Side-chain preferences of a minibinder for an Eco57I methylase domain

A methionine, flexible and sulfur-bearing among valines and leucines, distinguishes the hydrophobic strands at this site on the Eco57I restriction-modification methylase domain-containing protein from Gluconobacter. An 86-residue minibinder was varied against it, each variant being made from the current lead and compared with it. All structures and binding outcomes were computational estimates, and none was measured.

Target: KLAERYDLVIGNPPFSNRTVRGTDELGRLGLSLHDYFIARSISRLRPGALAMFVTSRWTMDKSDAGARRTIFETADFVGGVRLPAGAMRDDAGTDVVVDVLVFRRRAPGEDAGDATWLDVAALADTDQGEGPLRINRYFAENGQQVLGRHDWTSGQFGPEYTCKANPL

Starting binder: FDKEKKYNFISEYVGLIIKIINENTIEIYIPKDKPNREVDVFIEILNEIVKKFKVGSEKSKSKAKIGNLEVEIEITEEMTKITLRL

In silico complex, binder last:
């Protein structure tokens, strides 16, 4: 089967933790549906082409870097922006931290770029008794890419990371 | 410059018109006579990014960077134009 080659991918993949079992090479990796969609979309880019995604924070912040490492095999992370929870409040009651992520498919033989985005890092001031919360190292080390401030909120299983809008 | 070259793209957003200008430049056009809520949210997100990282002072144009990618948004009564440059 020949994959189509695309000059651009843009999208907002569905948020799902369900595991994909497909017949293609990516489908055999046990990725969530969300991560599979992103990885598959990038894998279909021509060399040098861009992908841009609006996604939840979990693509970047998941402690298991499997999906990020899979993408990194063929693409560089160009950069991203993190928006504070509630930035799109026209949707009633939804307080989701949203990331815009940009990737570029590498040319054959091109060396891989910066790998910082593969790692997560601890946020020292978020320890509420169960250890510090962790986010992607890229956003932990590049606060200028965050349109708010790192914080925490109460979750079902204890403290959860959030990004709060800056005070007026 | 090969104006007859075919381009393929994947988009979850309906109604986008995409032009590949060259290997480093992509233009995306969003006509305002075809409203779509998901496209409107996408534009709002990009506008928030551009407001934060604004470069220049043109009334109808705003520019920002994401890494080394330059994002430019131009909004008119007829369309929104997004330009991506590496």
């Amino acid at each position: 089967k020949l994959a189509e080659r695309y000059d651009l991918v843009i999208g907002n993949p569905p948020f799902s933790n369900r595991t994909v079992r497909g017949t293609d090479e990516l489908g055999r990796l046990g990725l969530s549906l969300h991560d599979y969609f992103i990885a598959r979309s990038i894998s279909r880019l021509r060399p040098g082409a861009l992908a841009m995604f609006v996604t939840s924070r979990w693509t970047m912040d998941k402690s298991d870097a499997g999906a990020r490492r899979t993408i990194f095999e063929t693409a560089d992370f160009v950069g991203g922006v993190r928006l504070p929870a509630g930035a799109m409040r026209d949707d009633a009651g939804t307080d989701v931290v949203v990331d815009v992520l940009v990737f570029r498919r590498r040319a054959p033989g091109e060396d891989a770029g910066d790998a910082t985005w593969l790692d997560v890092a601890a946020l020292a001031d978020t320890d509420q008794g169960e250890g510090p919360l962790r986010i992607n190292r890229y956003f932990a080390e590049n606060g200028q890419q965050v349109l708010g401030r790192h914080d925490w909120t109460s979750g079902q299983f204890g403290p959860e990371y959030t990004c709060k809008a800056n005070p007026l | 410059f090969d104006k007859e070259k075919k381009y393929n793209f994947i988009s979850e957003y309906v109604g986008l018109i995409i032009k590949i200008i060259n290997e480093n430049t992509i233009e995306i056009y969003i006509p305002k006579d075809k409203p779509n809520r998901e496209v409107d949210v996408f534009i709002e997100i990009l506008n928030e990014i551009v407001k934060k990282f604004k470069v220049g002072s043109e009334k109808s144009k705003s520019k920002a960077k994401i890494g080394n990618l330059e994002v430019e948004i131009e909004i008119t009564e007829e369309m929104t134009k997004i330009t991506l440059r590496l």

That methionine, target M52, initially lay against binder F42 and L84. The binder's early strands met the target's Y6 to I10 stretch, while its helix reached across to target V81, M88 and L147.

1. Predicted affinity following I66Y turned out far lower. In the binder's fourth strand, I66 had rested on target G79, G80, V81 and V102, whereas the variant could not be placed reliably. A broad, rigid ring may have been too bulky for a seat so close to the target's backbone.

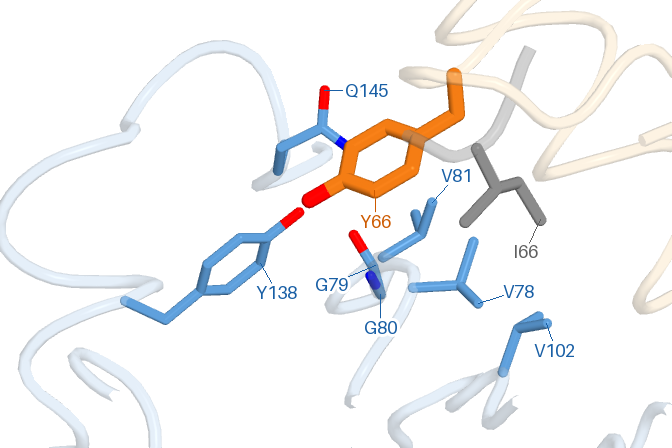
I66Y near target G79, G80, V81 and V102, with the old side chain gray, the new one orange and target residues blue. Each close-up shows one of several predicted models, with close polar atoms joined by dashes; the text counts only contacts that most of the models share.

2. Given I10L+E12M+E44L+I66V, the variant was expected to fall far short of the current lead. Binder I10 had touched target Y6 and V9, and E12 had no stable partner. Helix residue E44 had met target M88, close to the like-charged D90. Removing that charge might have helped and shortening I66 might have hurt, but no dependable binding mode emerged and the effects were inseparable.

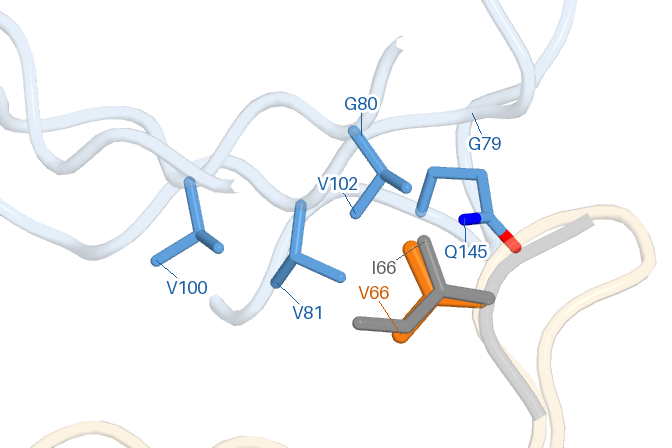
I66V beside target G79, G80, V81 and V102.

3. With F53Q, modelled affinity increased. This helix position had contacted target V81, Q144 and L147, and glutamine retained only L147. Elsewhere, binder K52 gained target P84 and binder L69 gained target M52. A slimmer, polar side chain perhaps let its neighbors settle more closely. The variant became the current lead.

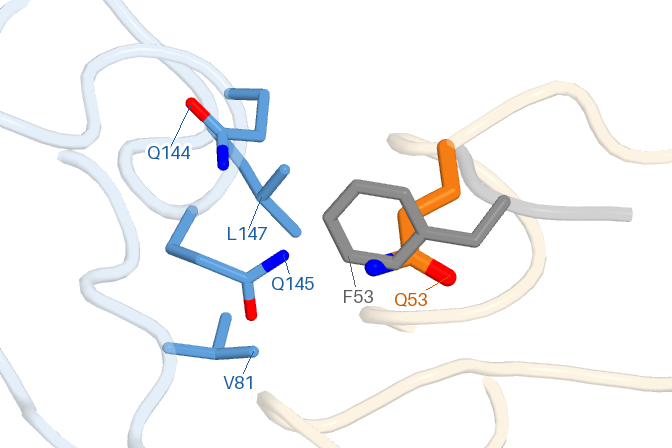
F53Q with target V81, Q144, Q145 and L147.

4. All told, the K6E+F42L+I66K+N68D variant was predicted to bind far more weakly. Binder K6 had no regular contact, but F42 had covered target I10 and M52, I66 had occupied its nonpolar seat, and N68 had shared a backbone hydrogen bond with target V78. The new complex was too uncertain to interpret. Burying lysine or shrinking the ring were plausible costs, neither isolated here.

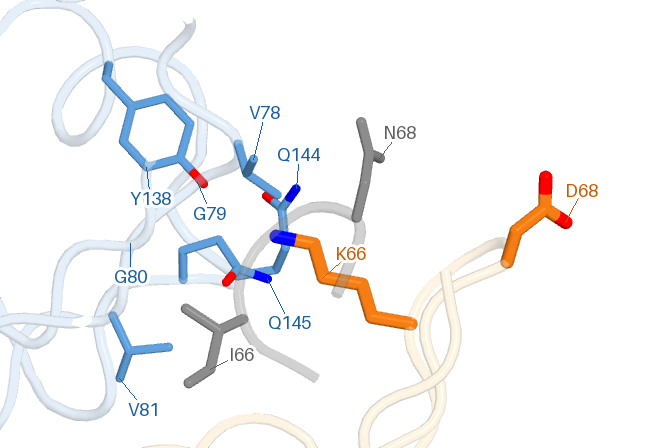
I66K and N68D near target V78, G80 and V81.

5. Computed affinity following I66M was lower. Methionine kept target G80, V81 and V102 and extended to M52 and V100, so wider contact did not mean a better design. Branched isoleucine, which favors strands and has less flexibility to lose, probably fitted better. The current lead kept I66.

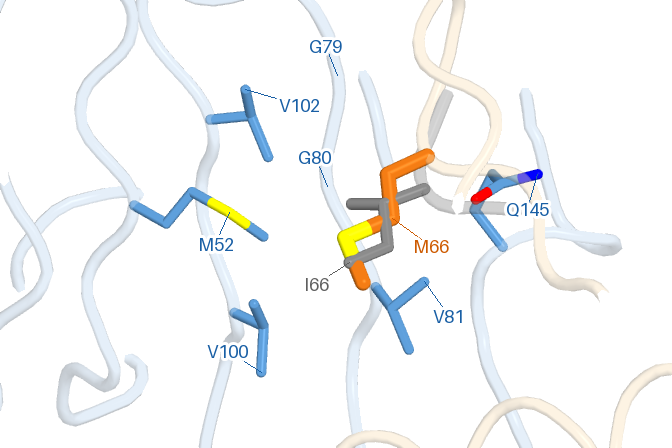
I66M among target M52, G80, V81, V100 and V102.

6. Given F9Y+I18D+F42Y+I66T, the variant was expected to trail the current lead badly. Binder F9 had lain against target I10, I18 against L8, F42 against I10 and M52, and I66 against the G80 patch. No credible arrangement replaced these contacts. Each mutation put hydroxyl or carboxylate oxygen at a hydrophobic contact, where shedding water was probably costly.

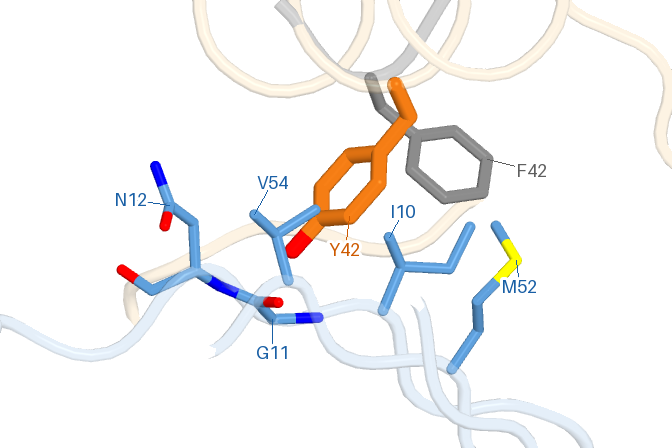
F42Y beside target I10, M52 and V54.

7. With S11D+F42L+Q53F+G67K, predicted affinity dropped sharply, and the binder's position became uncertain. Binder S11 had grazed target I10, F42 had met I10 and M52, and Q53 had met L147. Loop residue G67 had made a backbone hydrogen bond to target Q145, possibly aided by glycine's conformational freedom. Q53F undid the earlier beneficial mutation, but its share of the loss was unknown.

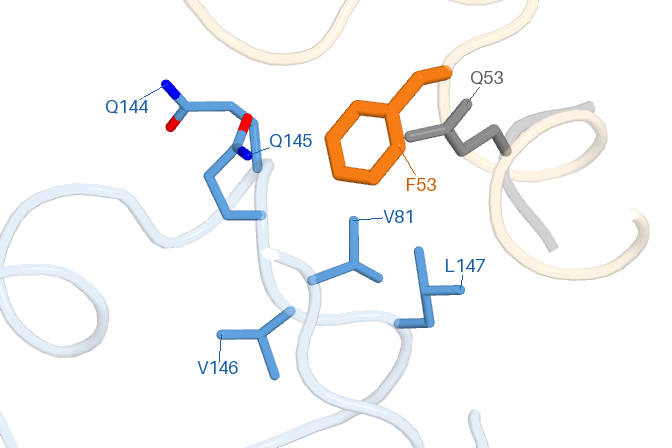
Q53F near target V81, Q145 and L147.

8. Overall, the N8Q variant was modelled as binding about the same. This first-strand position exchanged contact with target Y6 for a backbone hydrogen bond with target I10, while binder I20 lost target D7. The changes may have offset each other, and the current lead stood.

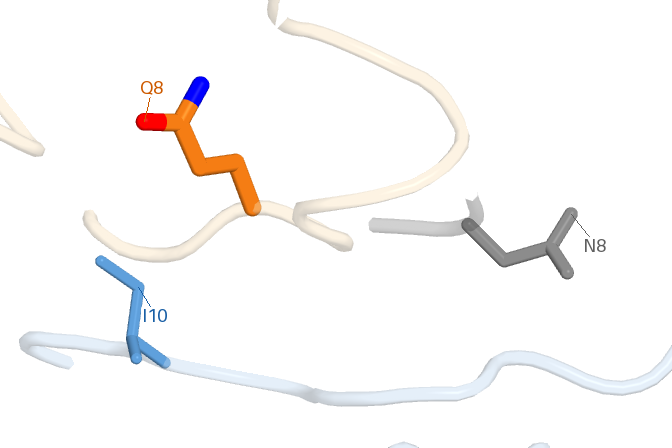
N8Q next to target I10.

9. Predicted affinity following K5M was essentially unchanged. Neither lysine nor methionine at this first-strand position engaged the target consistently, so the lost charge apparently mattered little. The mutation was not adopted on its own.

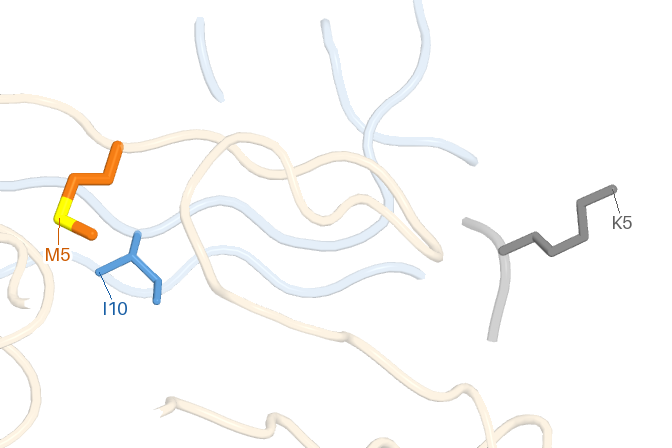
K5M with target I10.

10. Given K5M+N8Q+F9L+V50A, the variant was expected to surpass the current lead. Binder Q8 left target Y6 and brushed V9, I10, F37 and R44, while L9 replaced firm contact on target I10 with glancing contact on I10, G11 and F37. Binder positions 5 and 50 stayed off the interface, and I20 lost target D7. These contacts did not explain the gain. Since K5M and N8Q were individually neutral, it presumably involved F9L, V50A or the combination. All four were carried forward.

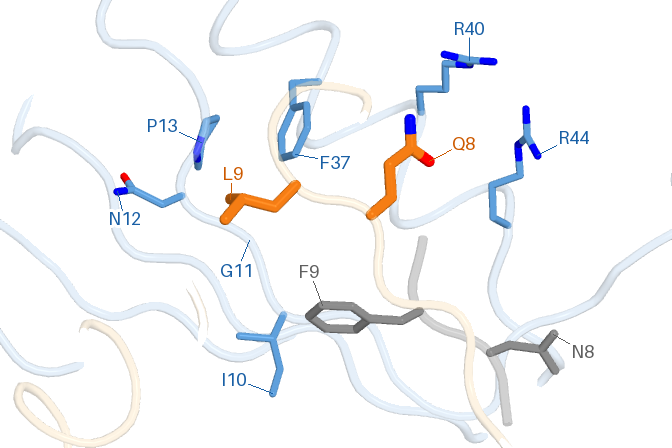
N8Q and F9L near target I10, G11, F37 and R44.

11. With E44A+I66K+L84I+L86G, computed affinity fell steeply, leaving no trustworthy model of the complex. Binder E44 had by now no persistent contact, but L84 in the last strand had met target L50 and M52, and the terminal L86 had met L50 and V78. Reshaping one leucine, stripping the other's side chain and charging position 66 could each have disrupted this hydrophobic cover.

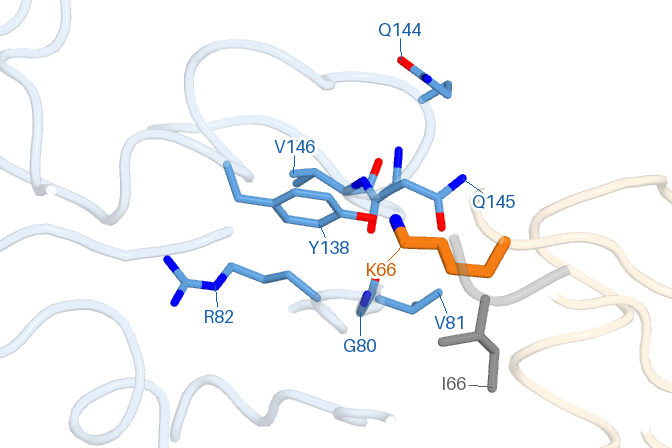
I66K near target G80, V81 and Q145.

12. On balance, the N68K variant was predicted to bind no differently. The binder loop's backbone hydrogen bond with target V78 gave way to a faint contact, suggesting that neither this bond nor asparagine was essential. The current lead retained N68.

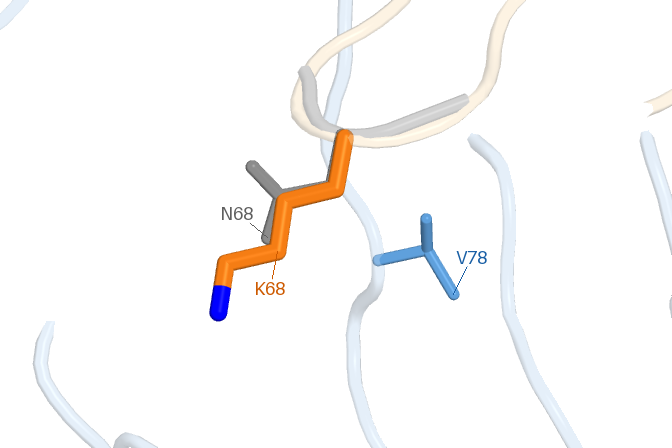
N68K beside target V78.

13. Modelled affinity following L46S turned out far lower. Helix residue L46 had only skimmed target M52, and serine made no lasting contact. Yet the binder shifted, separating its I49 from target V100, Q53 from L147 and N68 from V78. Leucine probably braced the helix against the binder's own core, a role poorly served by small, polar serine.

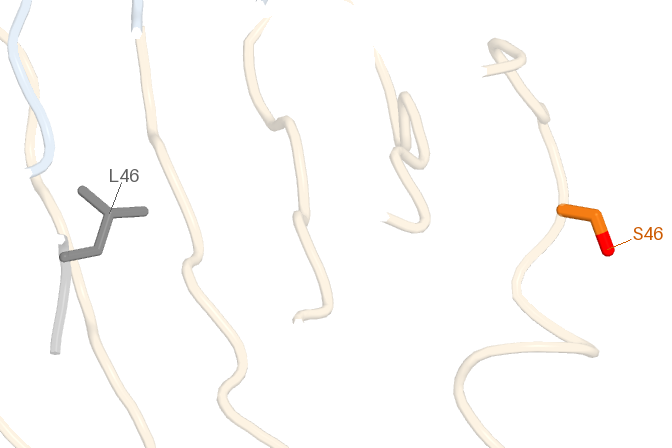
Close-up of L46S, with no target residue near enough to be drawn.

14. Given M5W+S11Q+I18V+I20V, the variant was expected to roughly equal the current lead. Binder W5 gained a light touch on target N12, and position 11 remained unengaged. Position 18 moved from target D7 to L8, while position 20, formerly marginal at D7 and R46, settled on D7. Binder Y7 also gained target F37. This edge seemed to accommodate smaller hydrophobic residues, but nothing was carried forward.

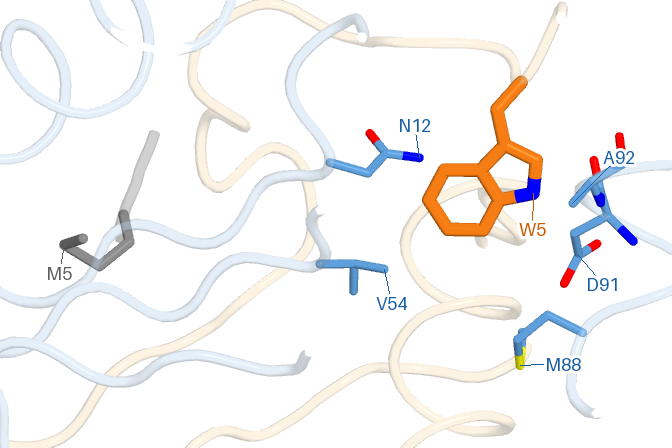
M5W near target N12, V54 and M88.

15. With L9F+I10L+R37K+N68K, predicted affinity stayed about level. Binder F9 kept only slight contact with target F37, and position 10 moved from grazing F37 to resting on G11. Helix position 37 lost its tenuous contact with target D91, while K68 preserved the backbone bond to target V78. Leucine at position 9 thus appeared dispensable in this combination, and the current lead was unchanged.

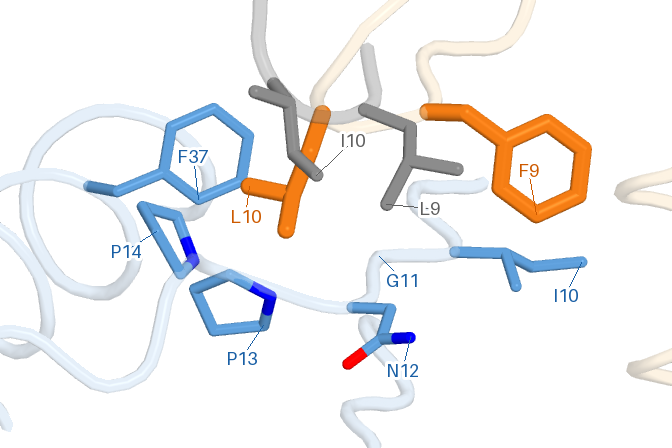
I10L and L9F beside target I10, G11 and F37.

16. All told, the K6F+I10L+K52R+L69Q variant was predicted to bind far more weakly. The binder shifted, and its position 6 left the fringe of target Y6 and L8 for R40. Binder L10 pressed closer to target F37, while F1, M5 and L9 gained target R40, V20 and L33, respectively. Binder R52 preserved contact with P84 and L147, but Q69, in the fifth strand, kept target V102 and lost M52. Binder N68 and L86 both lost target V78. A polar amide on the hydrophobic sheet was a plausible cause, although L69Q was never tested alone.

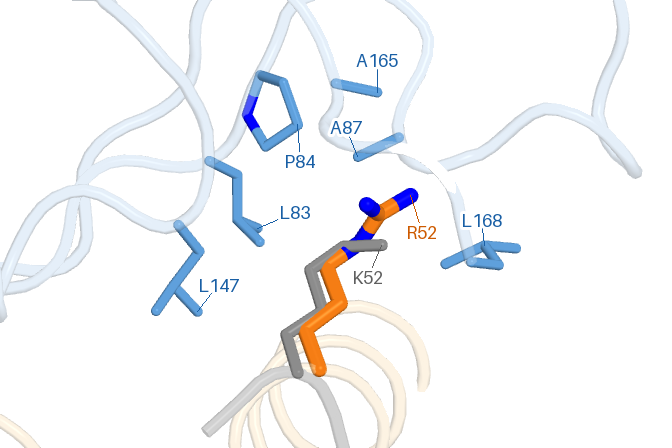
K52R near target P84 and L147.

The best design was variant 10, which carried K5M+N8Q+F9L+V50A+F53Q. Its interface was modelled with confidence, and its predicted binding was far better than that of the starting binder.

Final binder: FDKEMKYQLISEYVGLIIKIINENTIEIYIPKDKPNREVDVFIEILNEIAKKQKVGSEKSKSKAKIGNLEVEIEITEEMTKITLRL

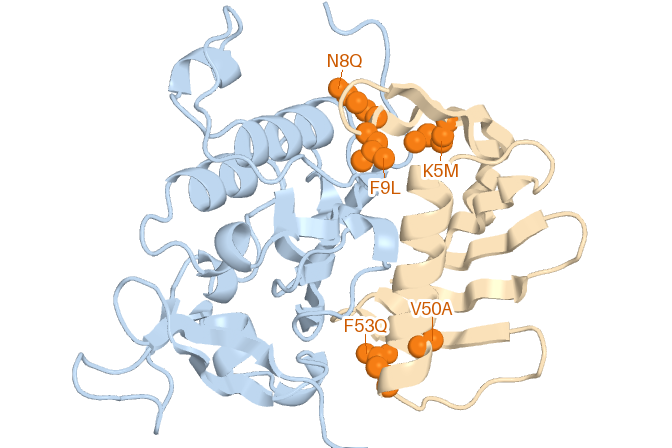
The final complex, with the target pale blue, the binder pale orange and side chains differing from the start as orange spheres.

The predictions favored close hydrophobic cover of the target's strands. Single mutations supported isoleucine at binder position 66, over target G80, V81 and V102; leucine rather than serine at 46; and glutamine rather than phenylalanine at 53, beside target L147. Binder F42, L69 and L84 surrounded target M52, I45 and I49 covered V54, M88, V81 and V100, L86 met L50 and V78, and I26 and I28 met L8. These positions appeared to suit nonpolar side chains, although none was tested singly. At the rim, binder K52 lay on target P84 and L147, and the backbones of G67 and N68 bonded to target Q145 and V78.

Binder positions 5, 8 and 68 tolerated the substitutions tried there singly. The predictions argued against bulkier or more flexible residues at 66 and, less directly, against charged or polar groups on the hydrophobic face. They also discouraged judging a residue by its target contacts alone, since a side chain at the margin could still help hold the interface in place.